# Side chains at the interface of a RuvC minibinder

The target was the bacterial crossover junction endodeoxyribonuclease RuvC.

Target sequence: MKSRVLGVDPGSAATGWALVTAEGNRFRVEDSGVVRTPSGERAQRLAVLFKEFSTIVERLKPECAAVESGFFGKNPKSGLSLAESRGVLLAALGLQNISVHSYSPAEVKSAIVGNGRADKQQIVYMVVRLLALSKNPPQDAADAMAIAMTHLQLRKWPGR

Starting minibinder: DPLLREFLTAFDGELRFFREAARAGDALLVRASHWLMVMIARATAETLRRHRDAMSGAVRRAYERAGRRIGREMRTVRRINREVMRRAQ

Predicted structure:
Amino acid sequence: MKSRVLGVDPGSAATGWALVTAEGNRFRVEDSGVVRTPSGERAQRLAVLFKEFSTIVERLKPECAAVESGFFGKNPKSGLSLAESRGVLLAALGLQNISVHSYSPAEVKSAIVGNGRADKQQIVYMVVRLLALSKNPPQDAADAMAIAMTHLQLRKWPGR
Amino acid sequence: DPLLREFLTAFDGELRFFREAARAGDALLVRASHWLMVMIARATAETLRRHRDAMSGAVRRAYERAGRRIGREMRTVRRINREVMRRAQ
Repeated sequence: MKSRVLGVDPGSAATGWALVTAEGNRFRVEDSGVVRTPSGERAQRLAVLFKEFSTIVERLKPECAAVESGFFGKNPKSGLSLAESRGVLLAALGLQNISVHSYSPAEVKSAIVGNGRADKQQIVYMVVRLLALSKNPPQDAADAMAIAMTHLQLRKWPGR
Repeated sequence: DPLLREFLTAFDGELRFFREAARAGDALLVRASHWLMVMIARATAETLRRHRDAMSGAVRRAYERAGRRIGREMRTVRRINREVMRRAQ
């Protein structure tokens, strides 16, 4: 059976996404990208994020989404902004009846690298190796790939 | 059974890469091969679980033998992976 999981890396100005497919023992990226919202009033940036991400979800029709869980804030302002962006993404997924599975940054790092404090270069290395990518993806897309792969590894069913 | 052959060929290939990576002390390659072998093991077990009642006895027994062999190899693989990851941290 083929599994199509949309990984999502929420960000204040850039949200990474990647559709990872698993069929038997084979894993690949079907599509990936970044939604950028670099300037403008916060409400307008969130509206752009919602519209662009919703279009991506409608096009890809994933089985489910794996979304990195919220920031637990060393910087309250950036934590709030991230939470707003994440909320917009969850709303887009919810309106399209896509089930959502959340994973913390530490869970993603542990699942992919085996170390909950892995750095960004280690995540990219593992993603490139595990998905047999021909070149390094943008960091936000690589993080989204890692999030999707975490779901594929940690599904709560014993054979999942 | 062609699917079982595919699983075992992939597993044996990754096991070779795993051993090479472990000898070279390449922690990230060791982790990558370990991750892929875990997924192959799960795919093999899931195939048996989902289709057990529809399999011929011969095919079912072949999957069971493969699962036992993979299980034995994975005990060593997991031990080595943990050792390599600990030393790299």

Binding was never measured, and every structure and outcome described here is a computed prediction.

## The central contacts and the rim

Trial 1 combined L28I/W35F on the binder's second helix. L28 lay against target Q122, Y125 and M126, while W35 sat among target F27, L130 and M149 and hydrogen-bonded to Q153. With the starting design as the baseline, the pair lowered predicted affinity. The variant could not be placed reliably on the target. Phenylalanine is smaller than tryptophan and lacks its hydrogen-bond donor, a plausible cost, although isoleucine's different branching may also have mattered.

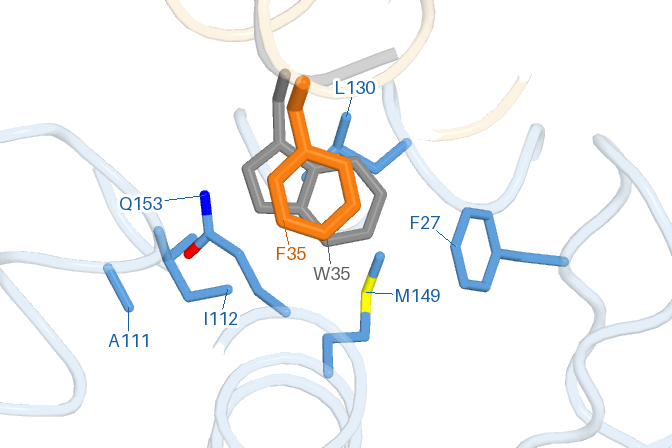
W35F among target F27, L130, M149 and Q153, with the old side chain in gray, the new one in orange and target residues in blue. Only one of the repeated predictions is pictured each time, with dashes for its possible hydrogen bonds; some don't hold up in repeat predictions, and the text doesn't count them.

Trial 2 made F7Y/R50H, where binder F7 touched target N25 and binder R50 touched target M1. With these changes introduced, predicted affinity rose, and the variant became the baseline. Y7 still met N25, while H50 had no lasting partner, so the contacts did not explain the gain.

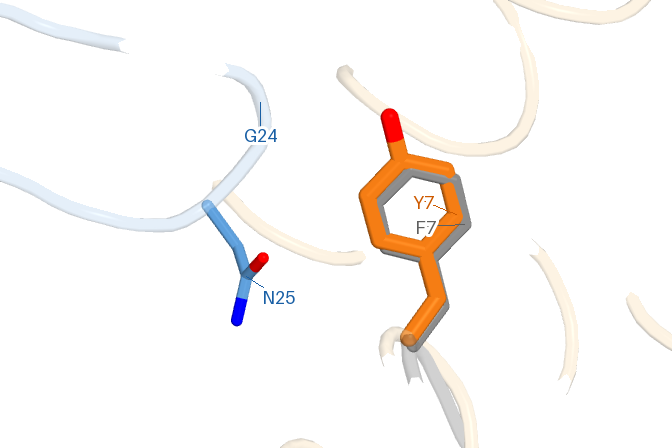
F7Y beside target G24 and N25.

Trial 3 tested R42W. The arginine hydrogen-bonded to the backbone of target Q153 and R155 and rested against W157. For this variant, predicted affinity fell far below the baseline. No dependable binding arrangement emerged. A rigid indole probably could not reach the backbone oxygens available to a long, flexible arginine.

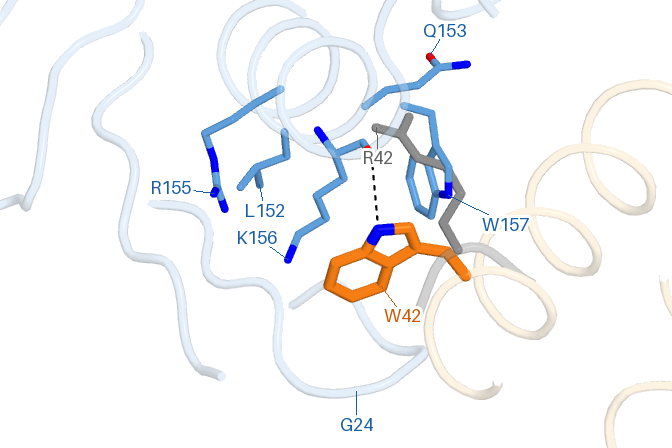
R42W near target Q153, R155 and W157.

Trial 4 paired R31H/H50R. Binder R31 hydrogen-bonded to the backbone of target S110 and A111 and lay along V113, G114 and M126; binder H50 had no regular contact. Against the baseline, the pair lowered modelled affinity. H31 stayed by V113 and bonded to the G114 backbone, but lost S110, A111 and M126, and R50 only grazed target M1. Losses elsewhere included the salt bridge from binder E6 to target R26. Histidine's shorter reach was a likely cause, though this trial did not separate the changes.

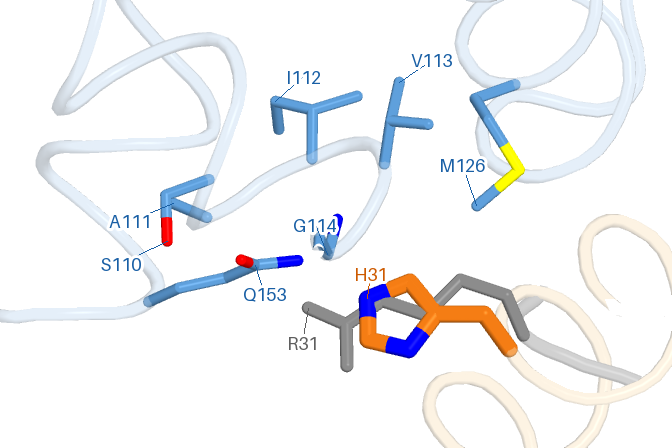
R31H with target S110, A111, V113, G114 and M126.

Trial 5 made H50M, replacing a histidine that had no consistent hold on the target. With methionine introduced, predicted affinity held about steady, and the baseline kept H50. Methionine found no stable partner either, suggesting that this position contributed little directly in this design.

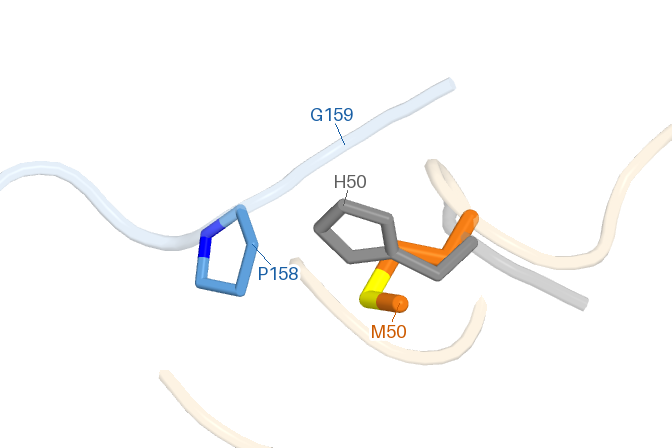
H50M near target P158 and G159.

## The target's G24 loop and the helix around M126

Trial 6 combined E6Q/W35L/A43Y. Binder E6 formed a salt bridge with target R26, W35 occupied its site among target F27, L130, M149 and Q153, and A43 touched target G24. For this variant, computed affinity fell steeply relative to the baseline. The modelled complex was too uncertain to read. Removing a charge, shrinking the central aromatic residue and crowding the target loop could each have contributed.

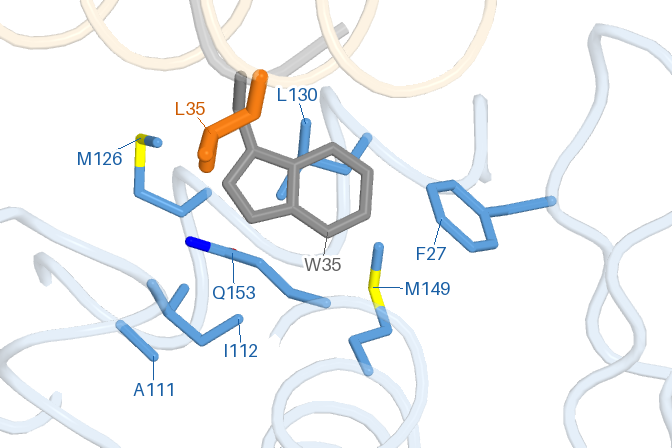
W35L among target F27, L130, M149 and Q153.

Trial 7 tested A43S alone, at the alanine resting against target G24. Compared with the baseline, it raised predicted affinity and was carried forward. S43 hydrogen-bonded to the G24 backbone. Glycine leaves its backbone accessible, and serine probably suited the spot by offering a hydroxyl with little added bulk.

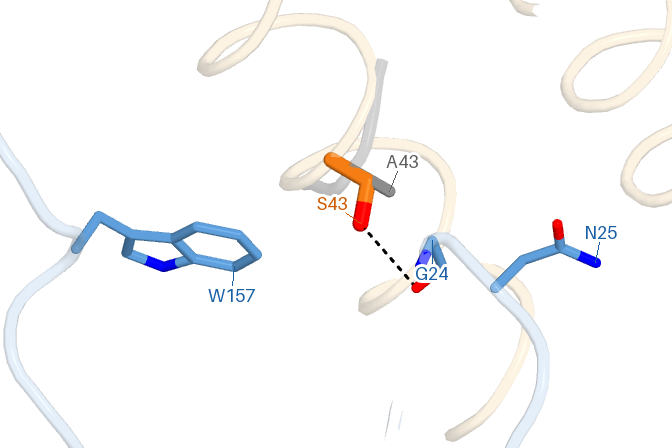
A43S beside target G24, N25 and W157.

Trial 8 made A10I/D26A/A32G. Binder A10 and D26 only brushed target N25 and Y125, respectively, whereas A32 nestled against target M126 and R129. With these changes introduced, predicted affinity fell sharply. The binder had no reliable placement. Glycine removes a contacting methyl group and tends to destabilize helices, making A32G a reasonable suspect, though it was not tested alone.

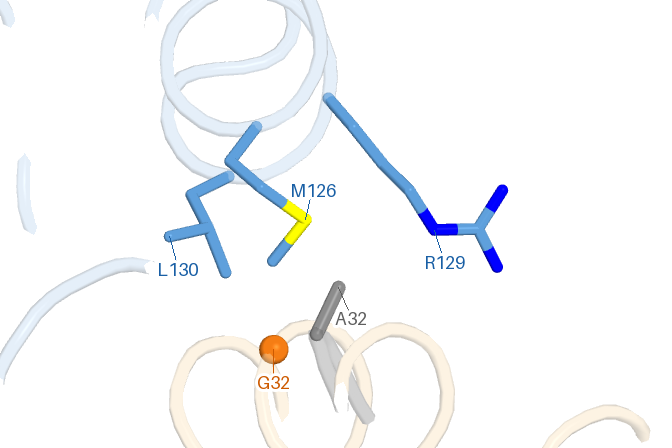
A32G facing target M126, R129 and L130.

Trial 9 combined E6T/L28Y/L36I. In this baseline, binder E6 grazed target N25, L28 lay on target Y125 and M126, and L36 met target L130. The variant's expected affinity dropped far below the baseline. Its contacts could not be assigned with confidence. Tyrosine may have been too bulky at position 28, and the beta-branched threonine and isoleucine may have fitted their helices less well.

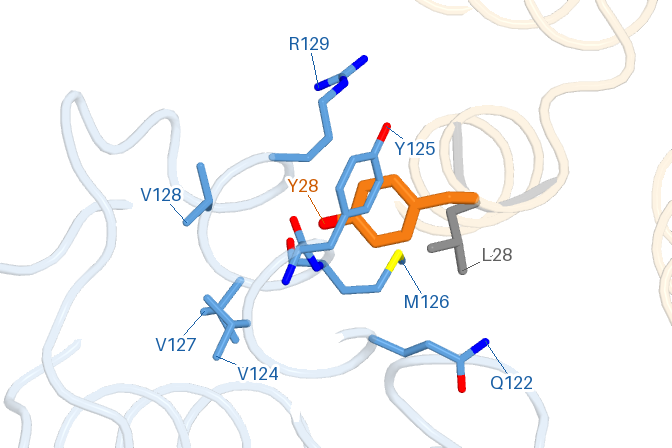
L28Y laid onto the earlier design's pose, with target Q122, Y125, M126 and R129.

## The target backbone near Q153 and S110

Trial 10 made F17Y/D26N/R42H. Binder F17 and D26 lightly touched target R129 and Y125, respectively, while R42 bonded to the backbone of target Q153 and R155 and leaned on W157. Relative to the baseline, the changes lowered predicted affinity. Y17 still grazed R129, N26 had no steady partner, and H42 kept only W157. The binder shifted, and its W35 lost hydrogen bonds to target A111 and Q153. Histidine was perhaps too short to anchor this part of the helix.

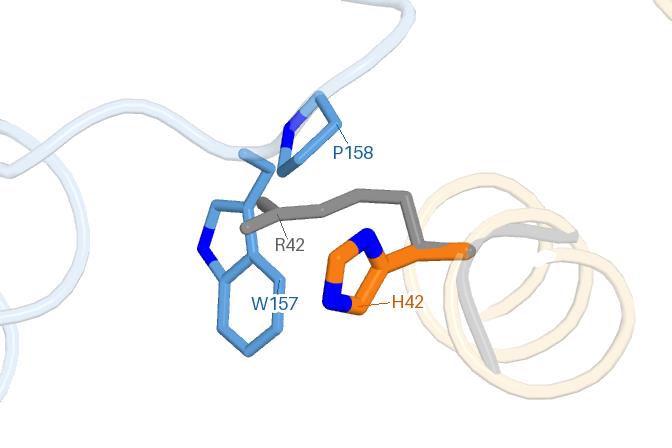
R42H near target W157 and P158, with the old binder laid onto the new pose.

Trial 11 paired L29M/R42P. Binder L29 contacted target Y125 and R129, and R42 held the same partners, target Q153, R155 and W157. With the pair introduced, modelled affinity fell a long way. No trustworthy complex was predicted. Proline in mid-helix breaks backbone hydrogen bonding and offers none of arginine's donors, a likely explanation, although the effect of L29M remained unknown.

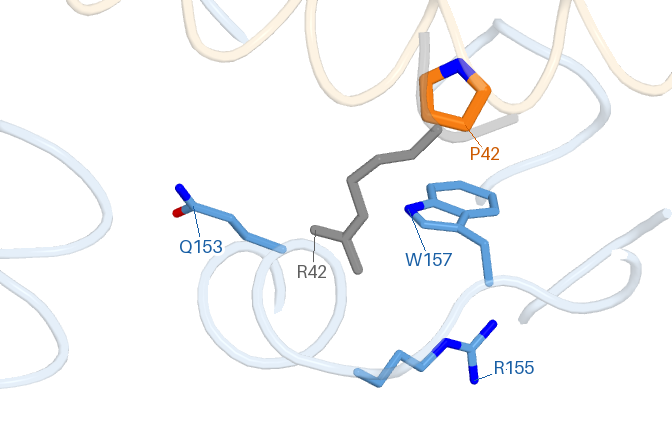
R42P beside target Q153, R155 and W157.

Trial 12 tested R31H by itself, replacing the arginine that bonded to the backbone of target S110 and A111 and ran along V113, G114 and M126. For this variant, predicted affinity fell greatly relative to the baseline. The binder's position became uncertain. Together with trial 4, this suggested that the site needed more reach and hydrogen-bonding capacity than histidine supplied.

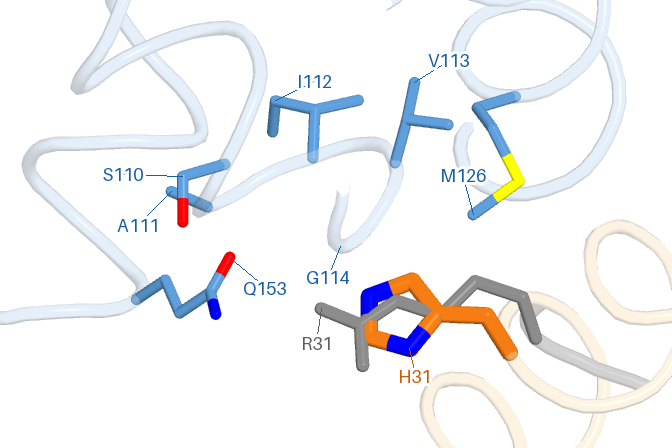
R31H beside the target stretch from S110 to G114, and M126.

## The Y125 edge and the N25 loop

Trial 13 made L29P, near the start of the binder's second helix, where leucine lay against target Y125 and R129. Against the baseline, the change raised predicted affinity by a large margin and was carried forward. P29 kept Y125 but left R129, and binder M85 gained a contact with target G114. Proline is often well tolerated in a helix's first turn, where its missing backbone donor is not needed. It may have steadied the helix start or relieved crowding near R129.

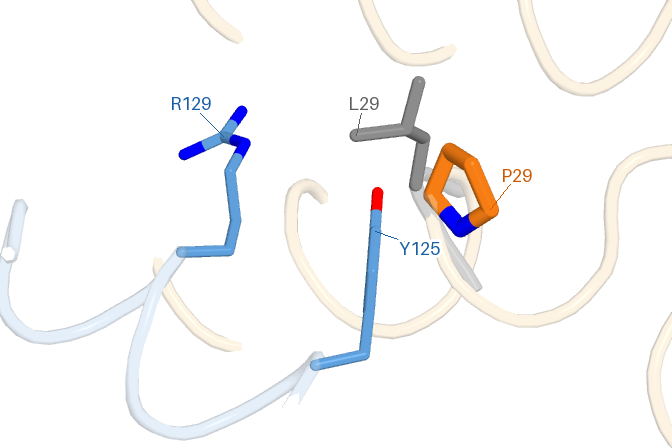
L29P next to target Y125 and R129.

Trial 14 combined F17L/I40T/S43A. Binder F17 skimmed target R129, I40 touched target N25, and S43 bonded to the backbone of target G24. With these changes introduced, computed affinity rose, giving a new baseline. L17 remained marginal, T40 added a hydrogen bond to N25, and A43 rested on G24 and N25. Binder R49 and H50 also engaged target P158, while the M85 contact disappeared. Threonine's bond may have compensated for the loss of serine's, but no single change could be credited.

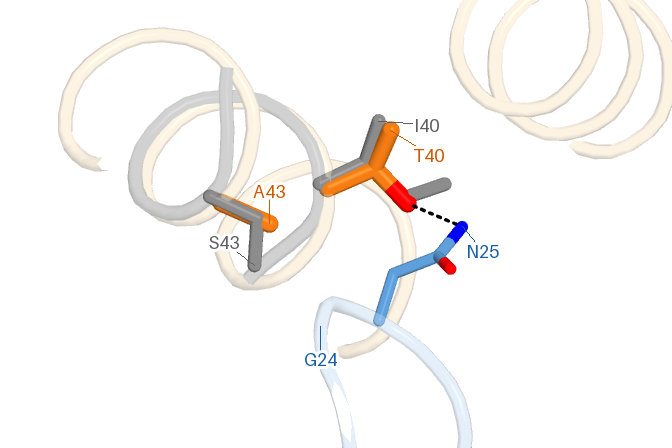
S43A and I40T beside target G24 and N25.

Trial 15 paired P29L/A43H, where the proline touched target Y125 and the alanine touched target G24 and N25. For this variant, predicted affinity sank far below the baseline. L29 made only glancing contact with target Y125 and R129, and R129 lost its salt bridge to binder E14 and its hydrogen bond to binder S33. H43 bonded to the G24 backbone and reached target W157. Given trial 13, losing proline probably explained much of the drop, though histidine's bulk may have added to it.

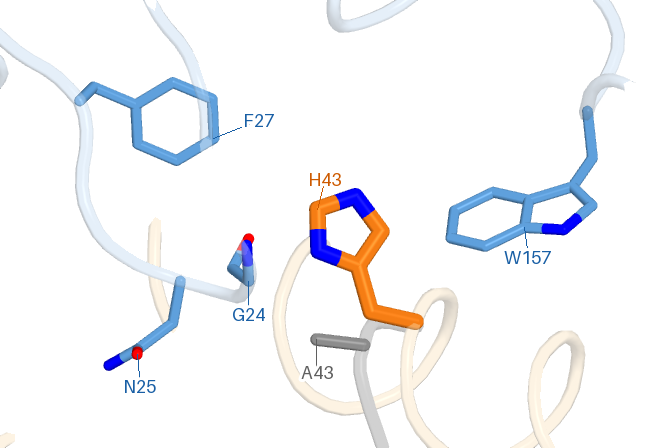
A43H with target G24, N25, F27 and W157.

## Contacts with W157 and R129

Trial 16 tested R42K. In this baseline, the arginine bonded to the backbone of target Q153 and lay against W157. The change kept predicted affinity at about the baseline level, and R42 was retained. Lysine reproduced both interactions, suggesting that a long, flexible, positively charged donor was what this position needed.

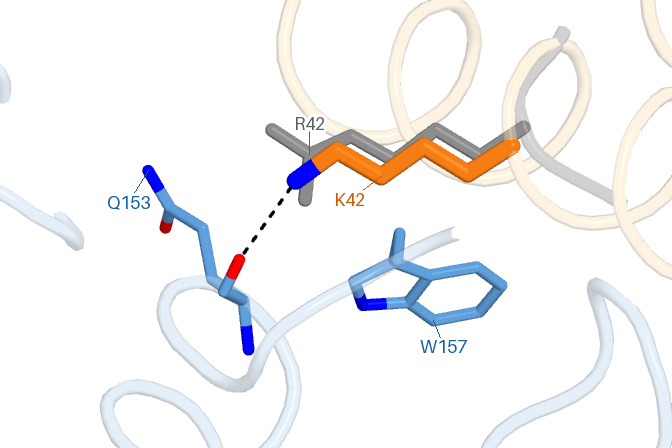
R42K beside target Q153 and W157.

Trial 17 made A32Q, at the alanine tucked against target M126 and R129. With glutamine introduced, predicted affinity fell. Q32 touched the same residues, but target R129 lost its links to binder E14 and S33, and binder P29 came off target Y125. The larger side chain probably disturbed its neighbors in a close-fitting patch, a cost that new contacts elsewhere did not offset.

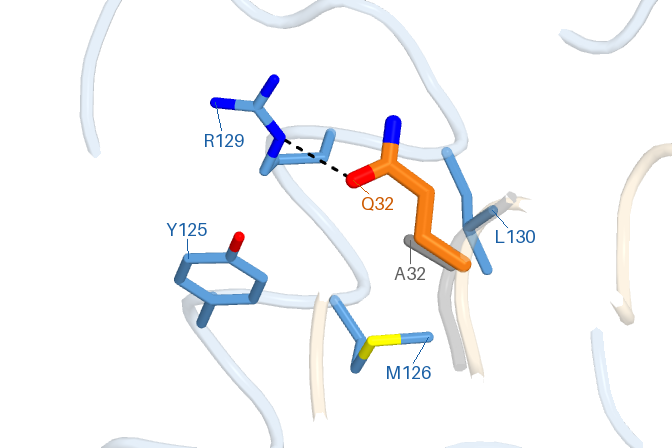
A32Q facing target Y125, M126, R129 and L130.

## The whole interface

The best design was the variant from trial 14, which differed from the start by F7Y/F17L/L29P/I40T/R50H. Its predicted affinity was far higher than that of the starting design, and its interface was modelled with confidence.

Final minibinder: DPLLREYLTAFDGELRLFREAARAGDALPVRASHWLMVMTARATAETLRHHRDAMSGAVRRAYERAGRRIGREMRTVRRINREVMRRAQ

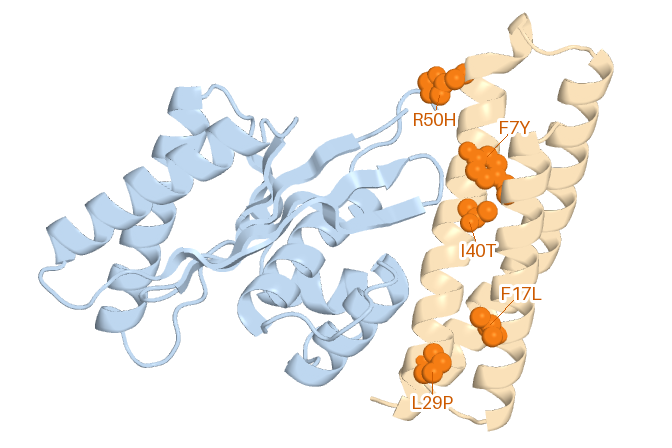
The final complex, with the target in pale blue, the binder in pale orange and the side chains that differ from the start as orange spheres.

The predictions favored an interface carried by the binder's second helix. They called for long, positively charged donors to reach the target backbone: arginine at 31 for S110 to I112, and arginine or lysine at 42 for Q153. Binder W35 filled the largely hydrophobic site at target F27, L130 and M149, supported by leucines at 28 and 36, although these positions were changed only in combinations.

Close-fitting positions favored compact residues: proline at 29 near the helix start, alanine at 32, and alanine or serine at 43. A small hydroxyl side chain at 40 or 43, bonding to target N25 or G24, accompanied predicted gains. In the best design, binder E6 paired with target R26, and binder E14 and S33 held target R129.

The predictions argued against histidine at 31, tryptophan at 42 and glutamine at 32. Less directly, they disfavored histidine or proline at 42, glycine at 32, smaller residues at 35, large rings at 43, and changes that broke the polar contacts around target R129.